Substitutions in a minibinder against an ArsR-type helix-turn-helix protein

The target, an HTH ArsR-type domain-containing protein from Planctomycetes bacterium DG_58, possibly one domain of it: MKAEQVREVADVCRMLADPTRASIVAILSKGPKSVGMLCGELKLPQPTTSHHLALLRMTGVVRRQRKGKQMFYSLSREKLTPVKKFLAKLK

The starting binder, 70 residues long: MAEEILRRIRGFSPALAEQGERLLRRQGEFSRDTVEALLEVAMFDFRRRGRPEEARKARELLEEVKRWPQ

Folding the sequences together gives this model.
């Protein structure tokens, strides 16, 4: 396995090591959500939720798109592919 | 524009500029959303570390970036 691939896996795992960020990814796997929807499902204040979303956006795991007056968040599934492939190879 | 943003950041935080350069290399380009996220995280981190002047400069740059056409 190439060193760059191992680093990519490690970076994604580091991002998902937080239960709140893992929950955000799980929620977004079902489709795009606004910050209000995420706050409601997580039962967290918007400032806290927005901070975790910024961390996920900075690494590219989550993207943000404006739809009218609201921001919607979705997964960049291509960023998760290295981790999925890594796990699929484990016996 | 990526170069201008990184130069502005280096003026108040060389470490943050290095972080931004690493993101640019990994992604190949510096989208507005990535820049905004970097500055949002930096504002939080600077305040937590007791660096309010750097947090203020990050916030000011963030507000400028939101007004750019790109």
């Amino acid at each position: 396995m190439k060193a760059e691939q191992v680093r990519e896996v490690a970076d994604v795992c580091r991002m998902l090591a937080d239960p709140t960020r893992a929950s955000i990814v799980a929620i977004l796997s079902k489709g795009p959500k606004s910050v209000g929807m995420l706050c409601g499902e997580l039962k967290l204040p918007q400032p806290t939720t927005s901070h975790h979303l910024a961390l996920l956006r900075m690494t590219g795991v989550v993207r943000r798109q404006r739809k009218g007056k609201q921001m919607f968040y979705s997964l960049s599934r291509e960023k998760l592919t290295p981790v999925k492939k890594f796990l699929a190879k484990l016996k | 524009m990526a170069e201008e943003i990184l130069r502005r950041i280096r003026g108040f935080s060389p470490a943050l500029a290095e972080q931004g350069e690493r993101l640019l290399r990994r992604q190949g380009e510096f989208s507005r959303d990535t820049v905004e996220a970097l500055l949002e995280v930096a504002m939080f981190d600077f305040r937590r570390r007791g660096r309010p002047e750097e947090a203020r400069k990050a916030r000011e740059l963030l507000e400028e970036v939101k007004r750019w056409p790109q």

The site centred on a target helix carrying His51, Ala54, Leu55, Arg57 and Met58, with Arg64 on a nearby strand. From the binder's third helix, Ala37, Leu38, Val41 and Phe44 lay against that helix, while Asp33, Glu36 and Glu40 formed salt bridges with the arginines. From its second helix, Leu23 and Gln27 met the target's Met58, and Arg26 paired with the target's Asp11.

All structures and outcomes here are a model's predictions, unverified by experiment. Each step made substitutions in the reference, the best binder up to that point, and was judged against it.

In step 1, changing leucine 23 to threonine and aspartate 33 to tyrosine seemed to hurt predicted binding badly. The model could not place the variant reliably. Threonine offers less nonpolar surface to the target's Met58, and tyrosine has no charge for its Arg57 and Arg64, so either could have been responsible. The starting design remained the reference.

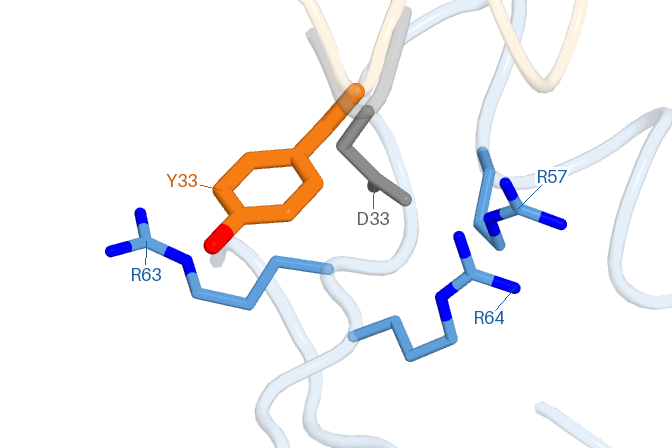
Aspartate 33 to tyrosine, overlaid on the earlier pose by target Arg57 and Arg64, with the old side chain gray, the new one orange and target residues blue. Dashes in these pictures mark polar contacts in a single prediction; some don't hold up in repeat predictions, and the text doesn't count them.

As for step 2, threonine 34 to glutamine with phenylalanine 44 to tyrosine, the binder ended up binding better in the model. Thr34 had only grazed the target's Met58, whereas the longer glutamine hydrogen-bonded to its backbone. Tyr44 rested on the target's His51 as phenylalanine had. The new bond was a plausible cause, though not isolated. Both substitutions entered the reference.

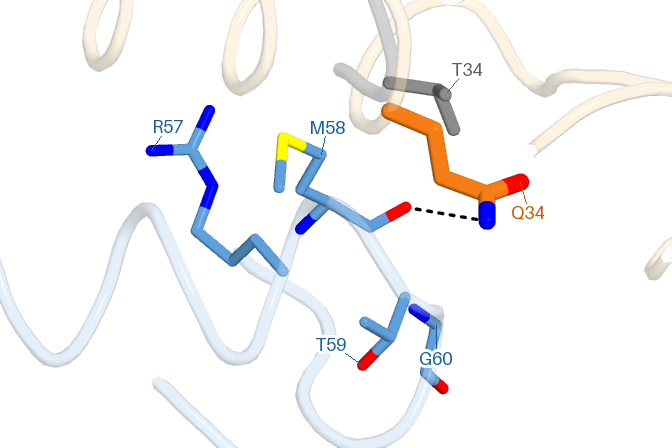
Threonine 34 to glutamine, near target Met58, Thr59 and Gly60.

Taken together in step 3, leucine 23 to phenylalanine, glutamine 34 to glycine and glutamate 40 to tyrosine appeared to disfavor predicted binding strongly. No dependable complex emerged. Glycine cannot make the glutamine's hydrogen bond and tends to loosen helices, while tyrosine removed a charge that by now paired with both target Arg57 and Arg64. The reference stood.

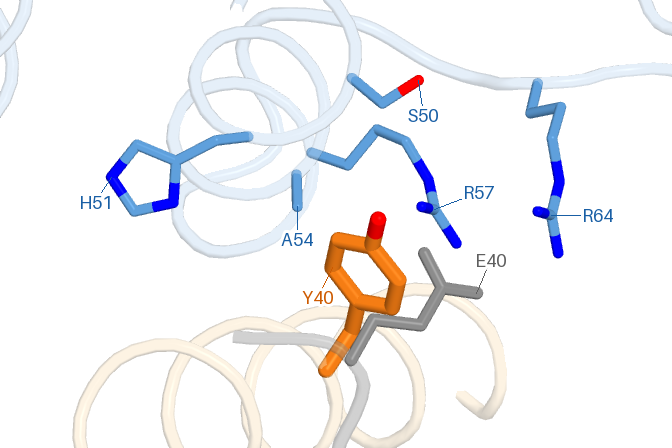
Glutamate 40 to tyrosine, near target Ala54, Arg57 and Arg64.

In step 4, aspartate 33 to tyrosine with glutamine 34 to methionine appeared highly detrimental to modelled binding and was dropped. The pose became uncertain. In the reference, these neighbours hydrogen-bonded to the target's backbone at Arg64 and Met58, respectively. Losing that polar anchoring, along with the aspartate's charge, probably mattered.

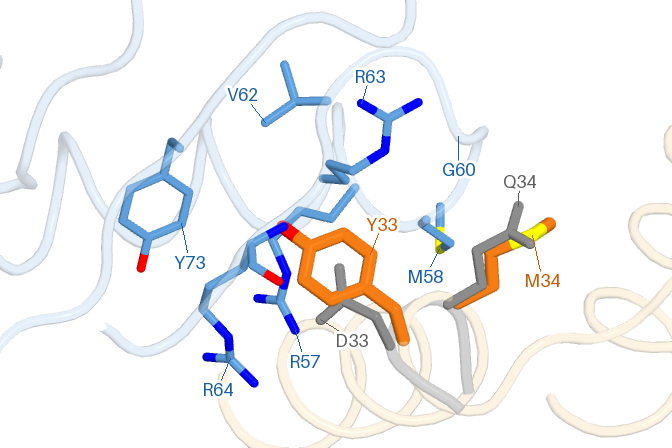
Aspartate 33 to tyrosine and glutamine 34 to methionine, overlaid on the earlier pose by target Arg57, Met58 and Arg64.

Step 5, glutamate 36 to glutamine with alanine 37 to tryptophan, seemed to hurt greatly in the prediction and was discarded. The binder found no settled position. Glutamine removed the charge facing the target's Arg64. Ala37 had nestled against target Ala54, Arg57 and Met58, where tryptophan probably had no room.

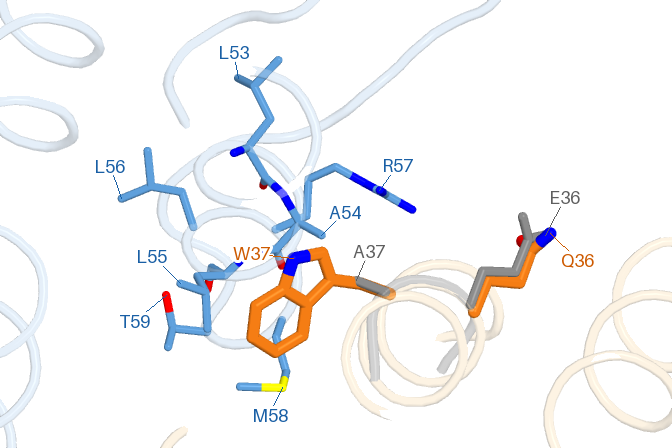
Alanine 37 to tryptophan and glutamate 36 to glutamine, overlaid on the earlier pose by target Ala54, Arg57 and Met58.

With step 6, leucine 23 to methionine, aspartate 33 to asparagine and glutamate 40 to tyrosine, predicted binding ended up far worse, and the reference stayed. The docking was unreliable. Methionine remains nonpolar and asparagine keeps roughly the shape of aspartate, so the loss of negative charge beside the target's arginines was the likeliest explanation.

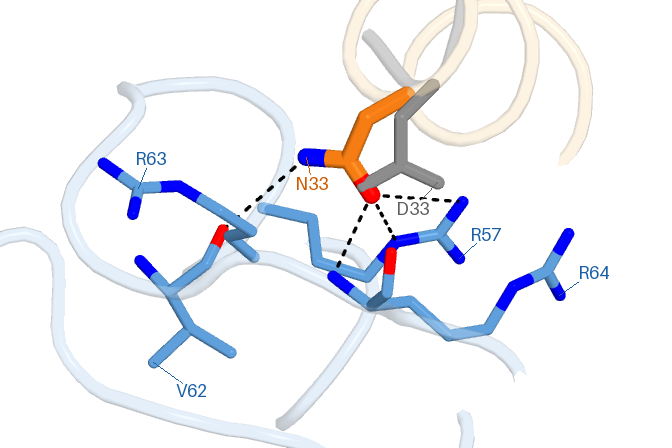
Aspartate 33 to asparagine, near target Arg57 and Arg64.

As a pair, glutamate 36 to isoleucine and glutamate 40 to leucine, in step 7, appeared to disfavor computed binding heavily. They gave no trustworthy pose and were not kept. Hydrocarbon side chains cannot form salt bridges, so Asp33 alone would have remained to balance the target's Arg57 and Arg64.

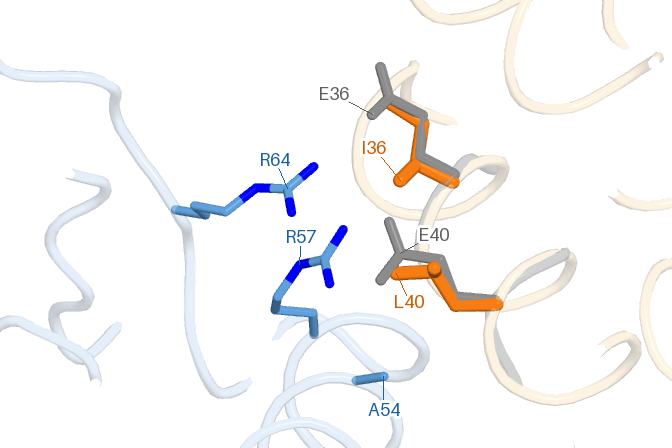
Glutamate 40 to leucine and glutamate 36 to isoleucine, overlaid on the earlier pose by target Arg57 and Arg64.

In step 8, aspartate 33 to glutamate, alanine 37 to histidine and tyrosine 44 to methionine appeared very detrimental to predicted binding and were set aside. With the placement unresolved, the cause was open. The acid grew longer, a ring entered the alanine's close quarters, and the aromatic partner of the target's His51 disappeared.

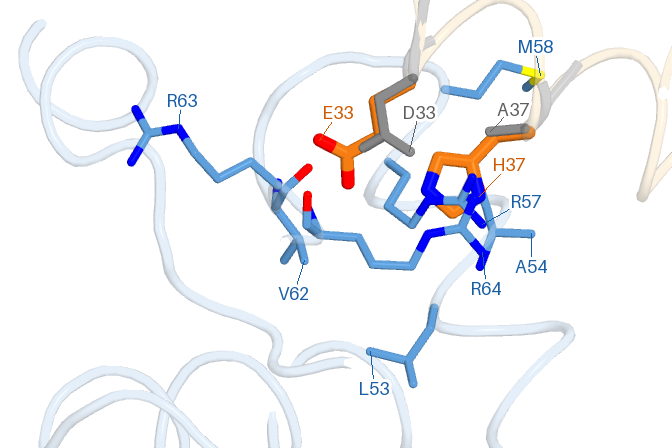
Aspartate 33 to glutamate and alanine 37 to histidine, overlaid on the earlier pose by target Ala54, Arg57 and Arg64.

Step 9, serine 13 to alanine, phenylalanine 30 to leucine and glutamate 36 to phenylalanine, seemed to help predicted binding. Positions 13 and 30, in binder loops, had no lasting target contact before or after. Phe36 gave up the salt bridge to the target's Arg64 and only brushed the arginines. Asp33 lost its backbone-mediated hydrogen bonds, and Val41 its contact with the target's Met58. These contacts did not explain the gain, but the charge at 36 was evidently dispensable here. All three substitutions joined the reference.

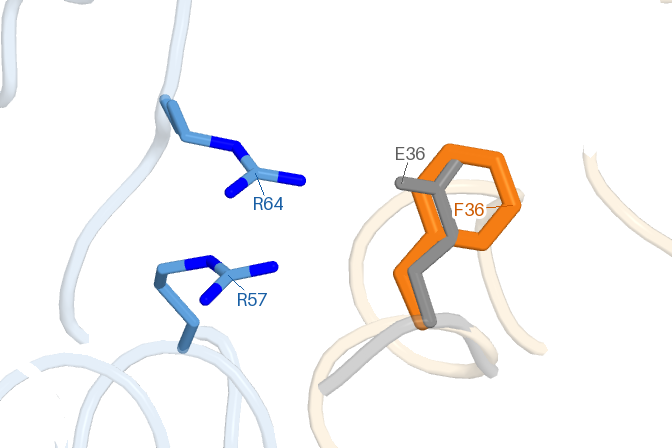
Glutamate 36 to phenylalanine, near target Arg57 and Arg64.

As for step 10, aspartate 33 to glutamate with glutamine 34 to arginine, the binder ended up far worse in predicted binding, so neither was retained. Glu33 kept the salt bridges. Arg34 lay against the target's Met58 without the backbone hydrogen bond, and brought positive charge close to the target's Lys79. The binder's Gln27 also lost a hydrogen bond it had been making to that lysine. Repulsion may have contributed.

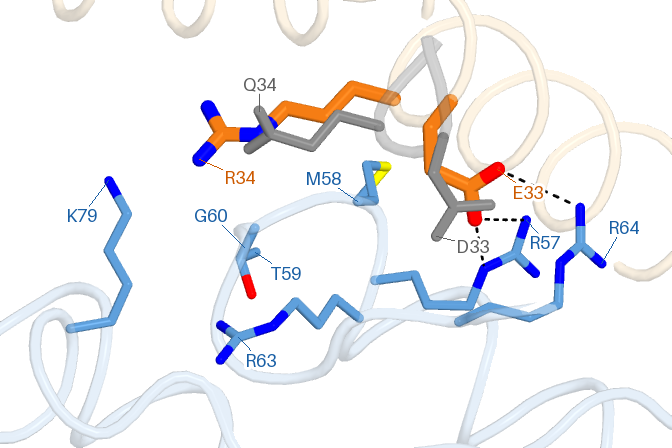
Glutamine 34 to arginine and aspartate 33 to glutamate, near target Arg57, Met58, Arg64 and Lys79.

Taken together, the step 11 substitutions, phenylalanine 36 to tyrosine, alanine 37 to valine and tyrosine 44 to glutamine, appeared to disfavor modelled binding sharply and were dropped. No clear arrangement was found. Even valine may have crowded the target helix at position 37, though losing the ring beside the target's His51 could also have counted.

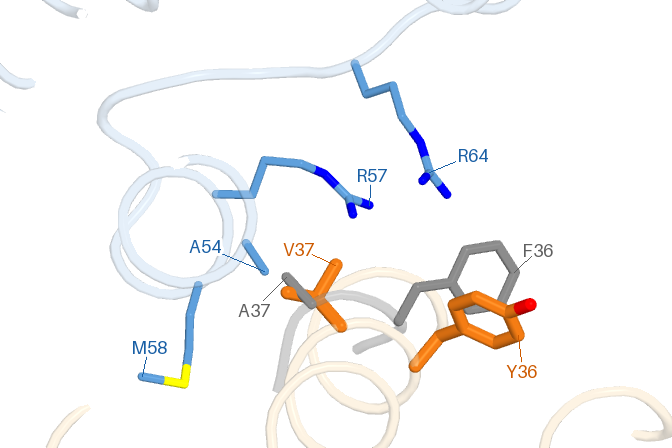
Alanine 37 to valine and phenylalanine 36 to tyrosine, near target Ala54, Arg57, Met58 and Arg64.

In step 12, arginine 26 to glutamate with aspartate 33 to glutamate appeared severely detrimental to predicted binding, leaving the reference unchanged. Arg26 had rested against the target's Glu8 and paired with its Asp11. Glu26 found a salt bridge with the target's Arg7 but sat near the like-charged Asp11. Glu33 again kept its salt bridges, and Gln27 again lost the target's Lys79. The charge reversal was a plausible cause, but the longer acid at 33, shared with step 10, could not be cleared.

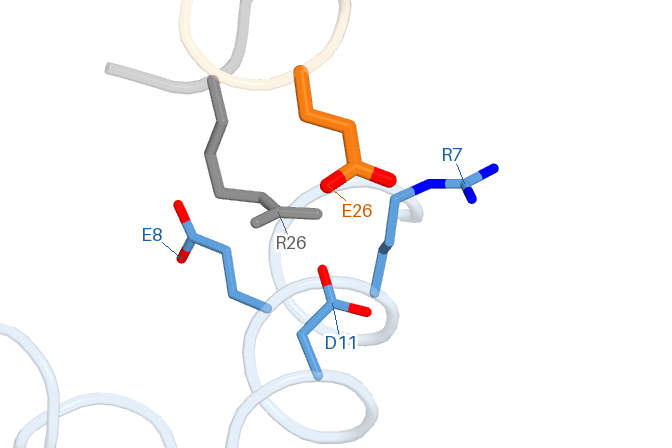
Arginine 26 to glutamate, near target Arg7, Glu8 and Asp11.

Step 13, glutamine 34 to tyrosine with glutamate 40 to arginine, seemed to hurt the prediction greatly and was not adopted. The model was unsure where the binder sat. Tyrosine replaced the amide bonded to the target's Met58 backbone, and Arg40 would have faced the target's arginines with repulsion in place of attraction.

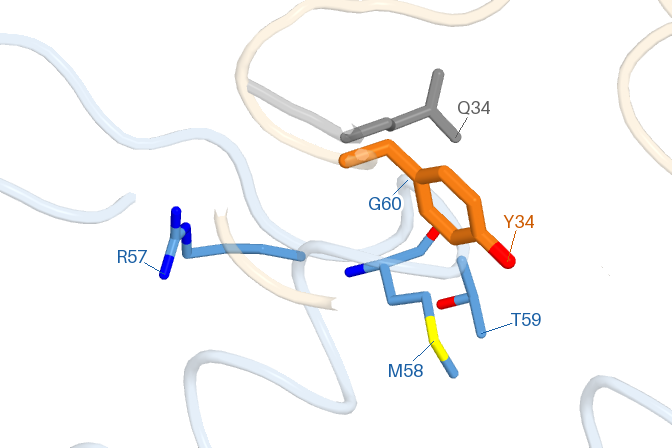
Glutamine 34 to tyrosine, overlaid on the earlier pose by target Met58, Thr59 and Gly60.

With step 14, alanine 37 to tryptophan, glutamate 40 to lysine and tyrosine 44 to glutamine, expected binding ended up much worse, and the reference held. No credible complex formed. Bulk against the target helix, positive charge beside its arginines and the loss of a ring at its His51 were all possible causes.

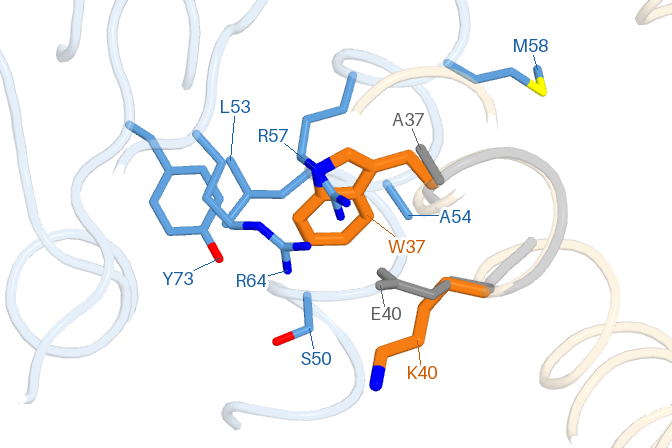
Alanine 37 to tryptophan and glutamate 40 to lysine, overlaid on the earlier pose by target Ala54, Arg57 and Arg64.

In combination, alanine 37 to glutamate and leucine 38 to methionine, in step 15, appeared to disfavor predicted binding strongly and were discarded. The pose was undetermined. Methionine kept a nonpolar partner for the target's Met58, but glutamate would have pushed a larger, charged group into a snug contact. Being near the target's Arg57 apparently did not compensate.

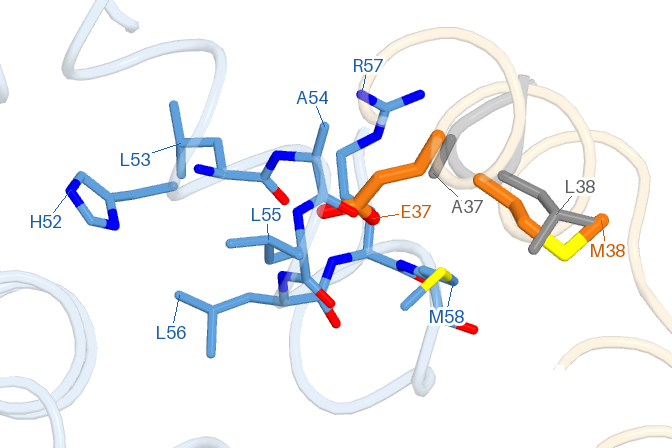
Alanine 37 to glutamate and leucine 38 to methionine, overlaid on the earlier pose by target Ala54, Arg57 and Met58.

In step 16, aspartate 33 to asparagine with alanine 37 to serine appeared highly detrimental to computed binding and was not kept. Although sizes hardly changed, the binder could not be placed with confidence. Asparagine lacked the charge for the target's arginines, and serine put a hydroxyl into a largely nonpolar contact, suggesting that shape alone was insufficient.

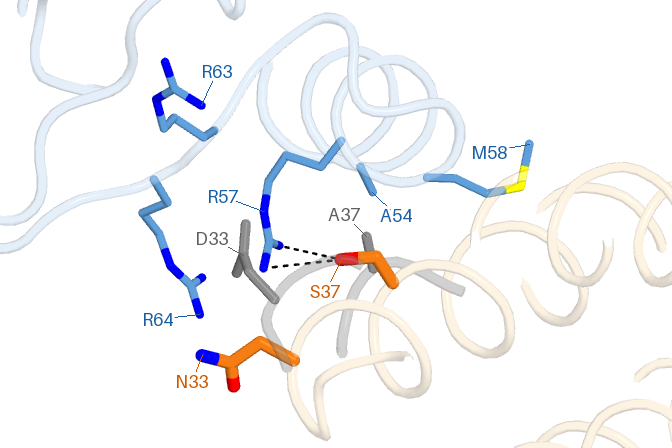
Alanine 37 to serine and aspartate 33 to asparagine, near target Ala54, Arg57, Met58 and Arg64.

Step 17, isoleucine 9 to methionine with leucine 38 to phenylalanine, seemed to help predicted binding, and both entered the reference. Position 9, in the binder's first helix, stayed clear of sustained target contact. Phe38 leaned on the target's Met58 as leucine had, and aromatic rings often pair well with methionine. Asp33 settled against the target's Arg64 and regained the bond to its backbone. Gln27 traded the target's Lys79 for the backbone of its Thr59, while Gln19 left Met58. The binder may have reseated slightly, but neither substitution could be credited alone.

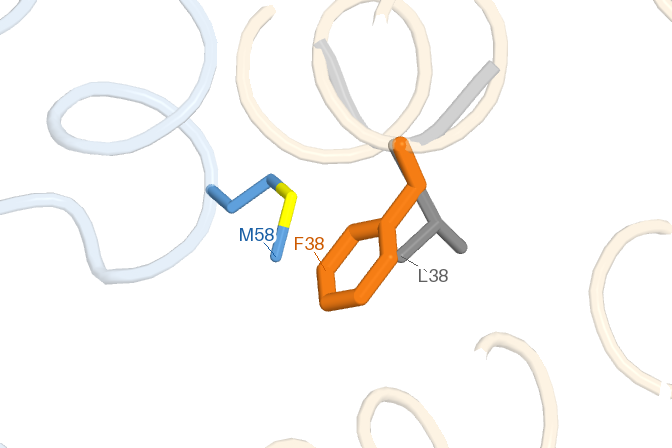
Leucine 38 to phenylalanine, beside target Met58.

As for step 18, phenylalanine 38 to valine with glutamate 40 to isoleucine, modelled binding ended up far worse, and the reference stayed. No reliable pose resulted. Valine would cover less of the target's Met58, isoleucine could not pair with its arginines, and both branched side chains suit helices less well.

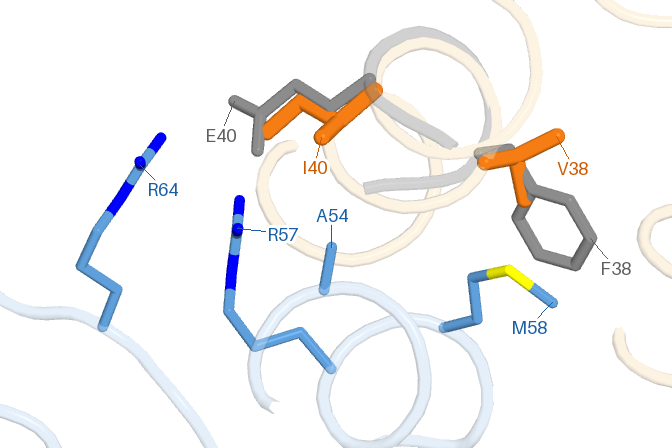
Glutamate 40 to isoleucine and phenylalanine 38 to valine, overlaid on the earlier pose by target Arg57, Met58 and Arg64.

Taken together in step 19, arginine 22 to glutamine and alanine 37 to tyrosine appeared to disfavor predicted binding heavily and were dropped. The placement was again doubtful. Arg22 had made only glancing contact with the target's Asp11, so a large ring in the alanine's narrow space was the likelier cause.

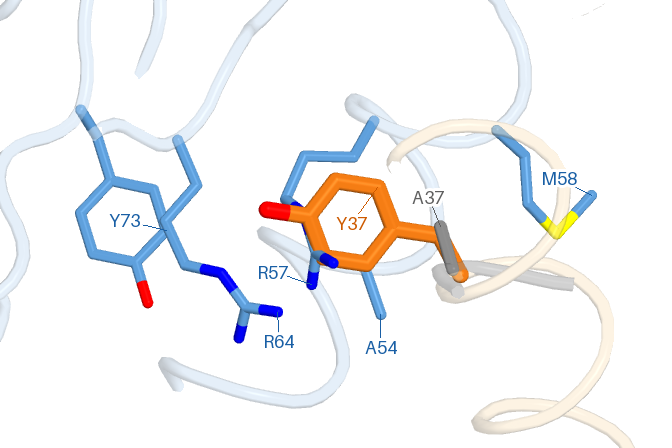
Alanine 37 to tyrosine, overlaid on the earlier pose by target Ala54, Arg57 and Met58.

The best design overall came from step 17 and carried Met9, Ala13, Leu30, Gln34, Phe36, Phe38 and Tyr44. It was predicted to bind far better than the starting design, with a confidently modelled interface.

Its sequence: MAEEILRRMRGFAPALAEQGERLLRRQGELSRDQVFAFLEVAMYDFRRRGRPEEARKARELLEEVKRWPQ

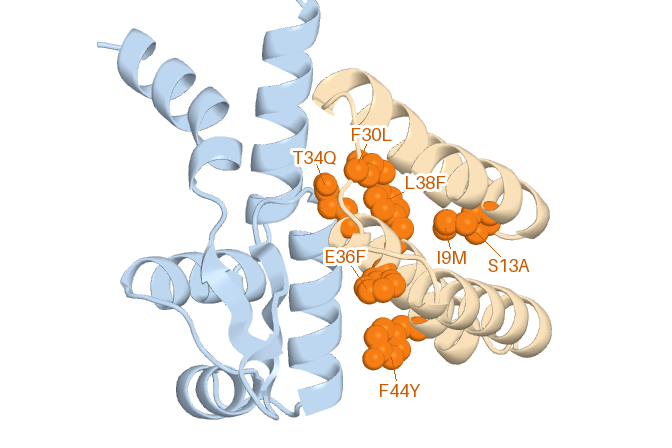
The final complex, with the target pale blue, the binder pale orange and side chains differing from the start as orange spheres.

The predictions favored a nonpolar core edged by well-placed charges. Binder Leu16, Ala37, Phe38 and Val41 surrounded the target's Met58, with Ala37 and Val41 also covering its Ala54, and Leu23 resting on its Thr59. Position 37 did best as alanine, while 38 accommodated leucine or phenylalanine. Aspartate at 33 and glutamate at 40 suited the target's Arg57 and Arg64, and arginine at 26 suited its Asp11. Glutamines at 27 and 34 bonded to the target backbone at Thr59 and Met58. Position 36 needed no acid, and Tyr44 was not among the final contacts.

Since substitutions always came in groups, these preferences remain inferences. The predictions argued against enlarging position 37 or making it polar, lengthening or neutralizing Asp33, removing or reversing the charge at 40, and placing like charges near the target's Asp11 or Lys79.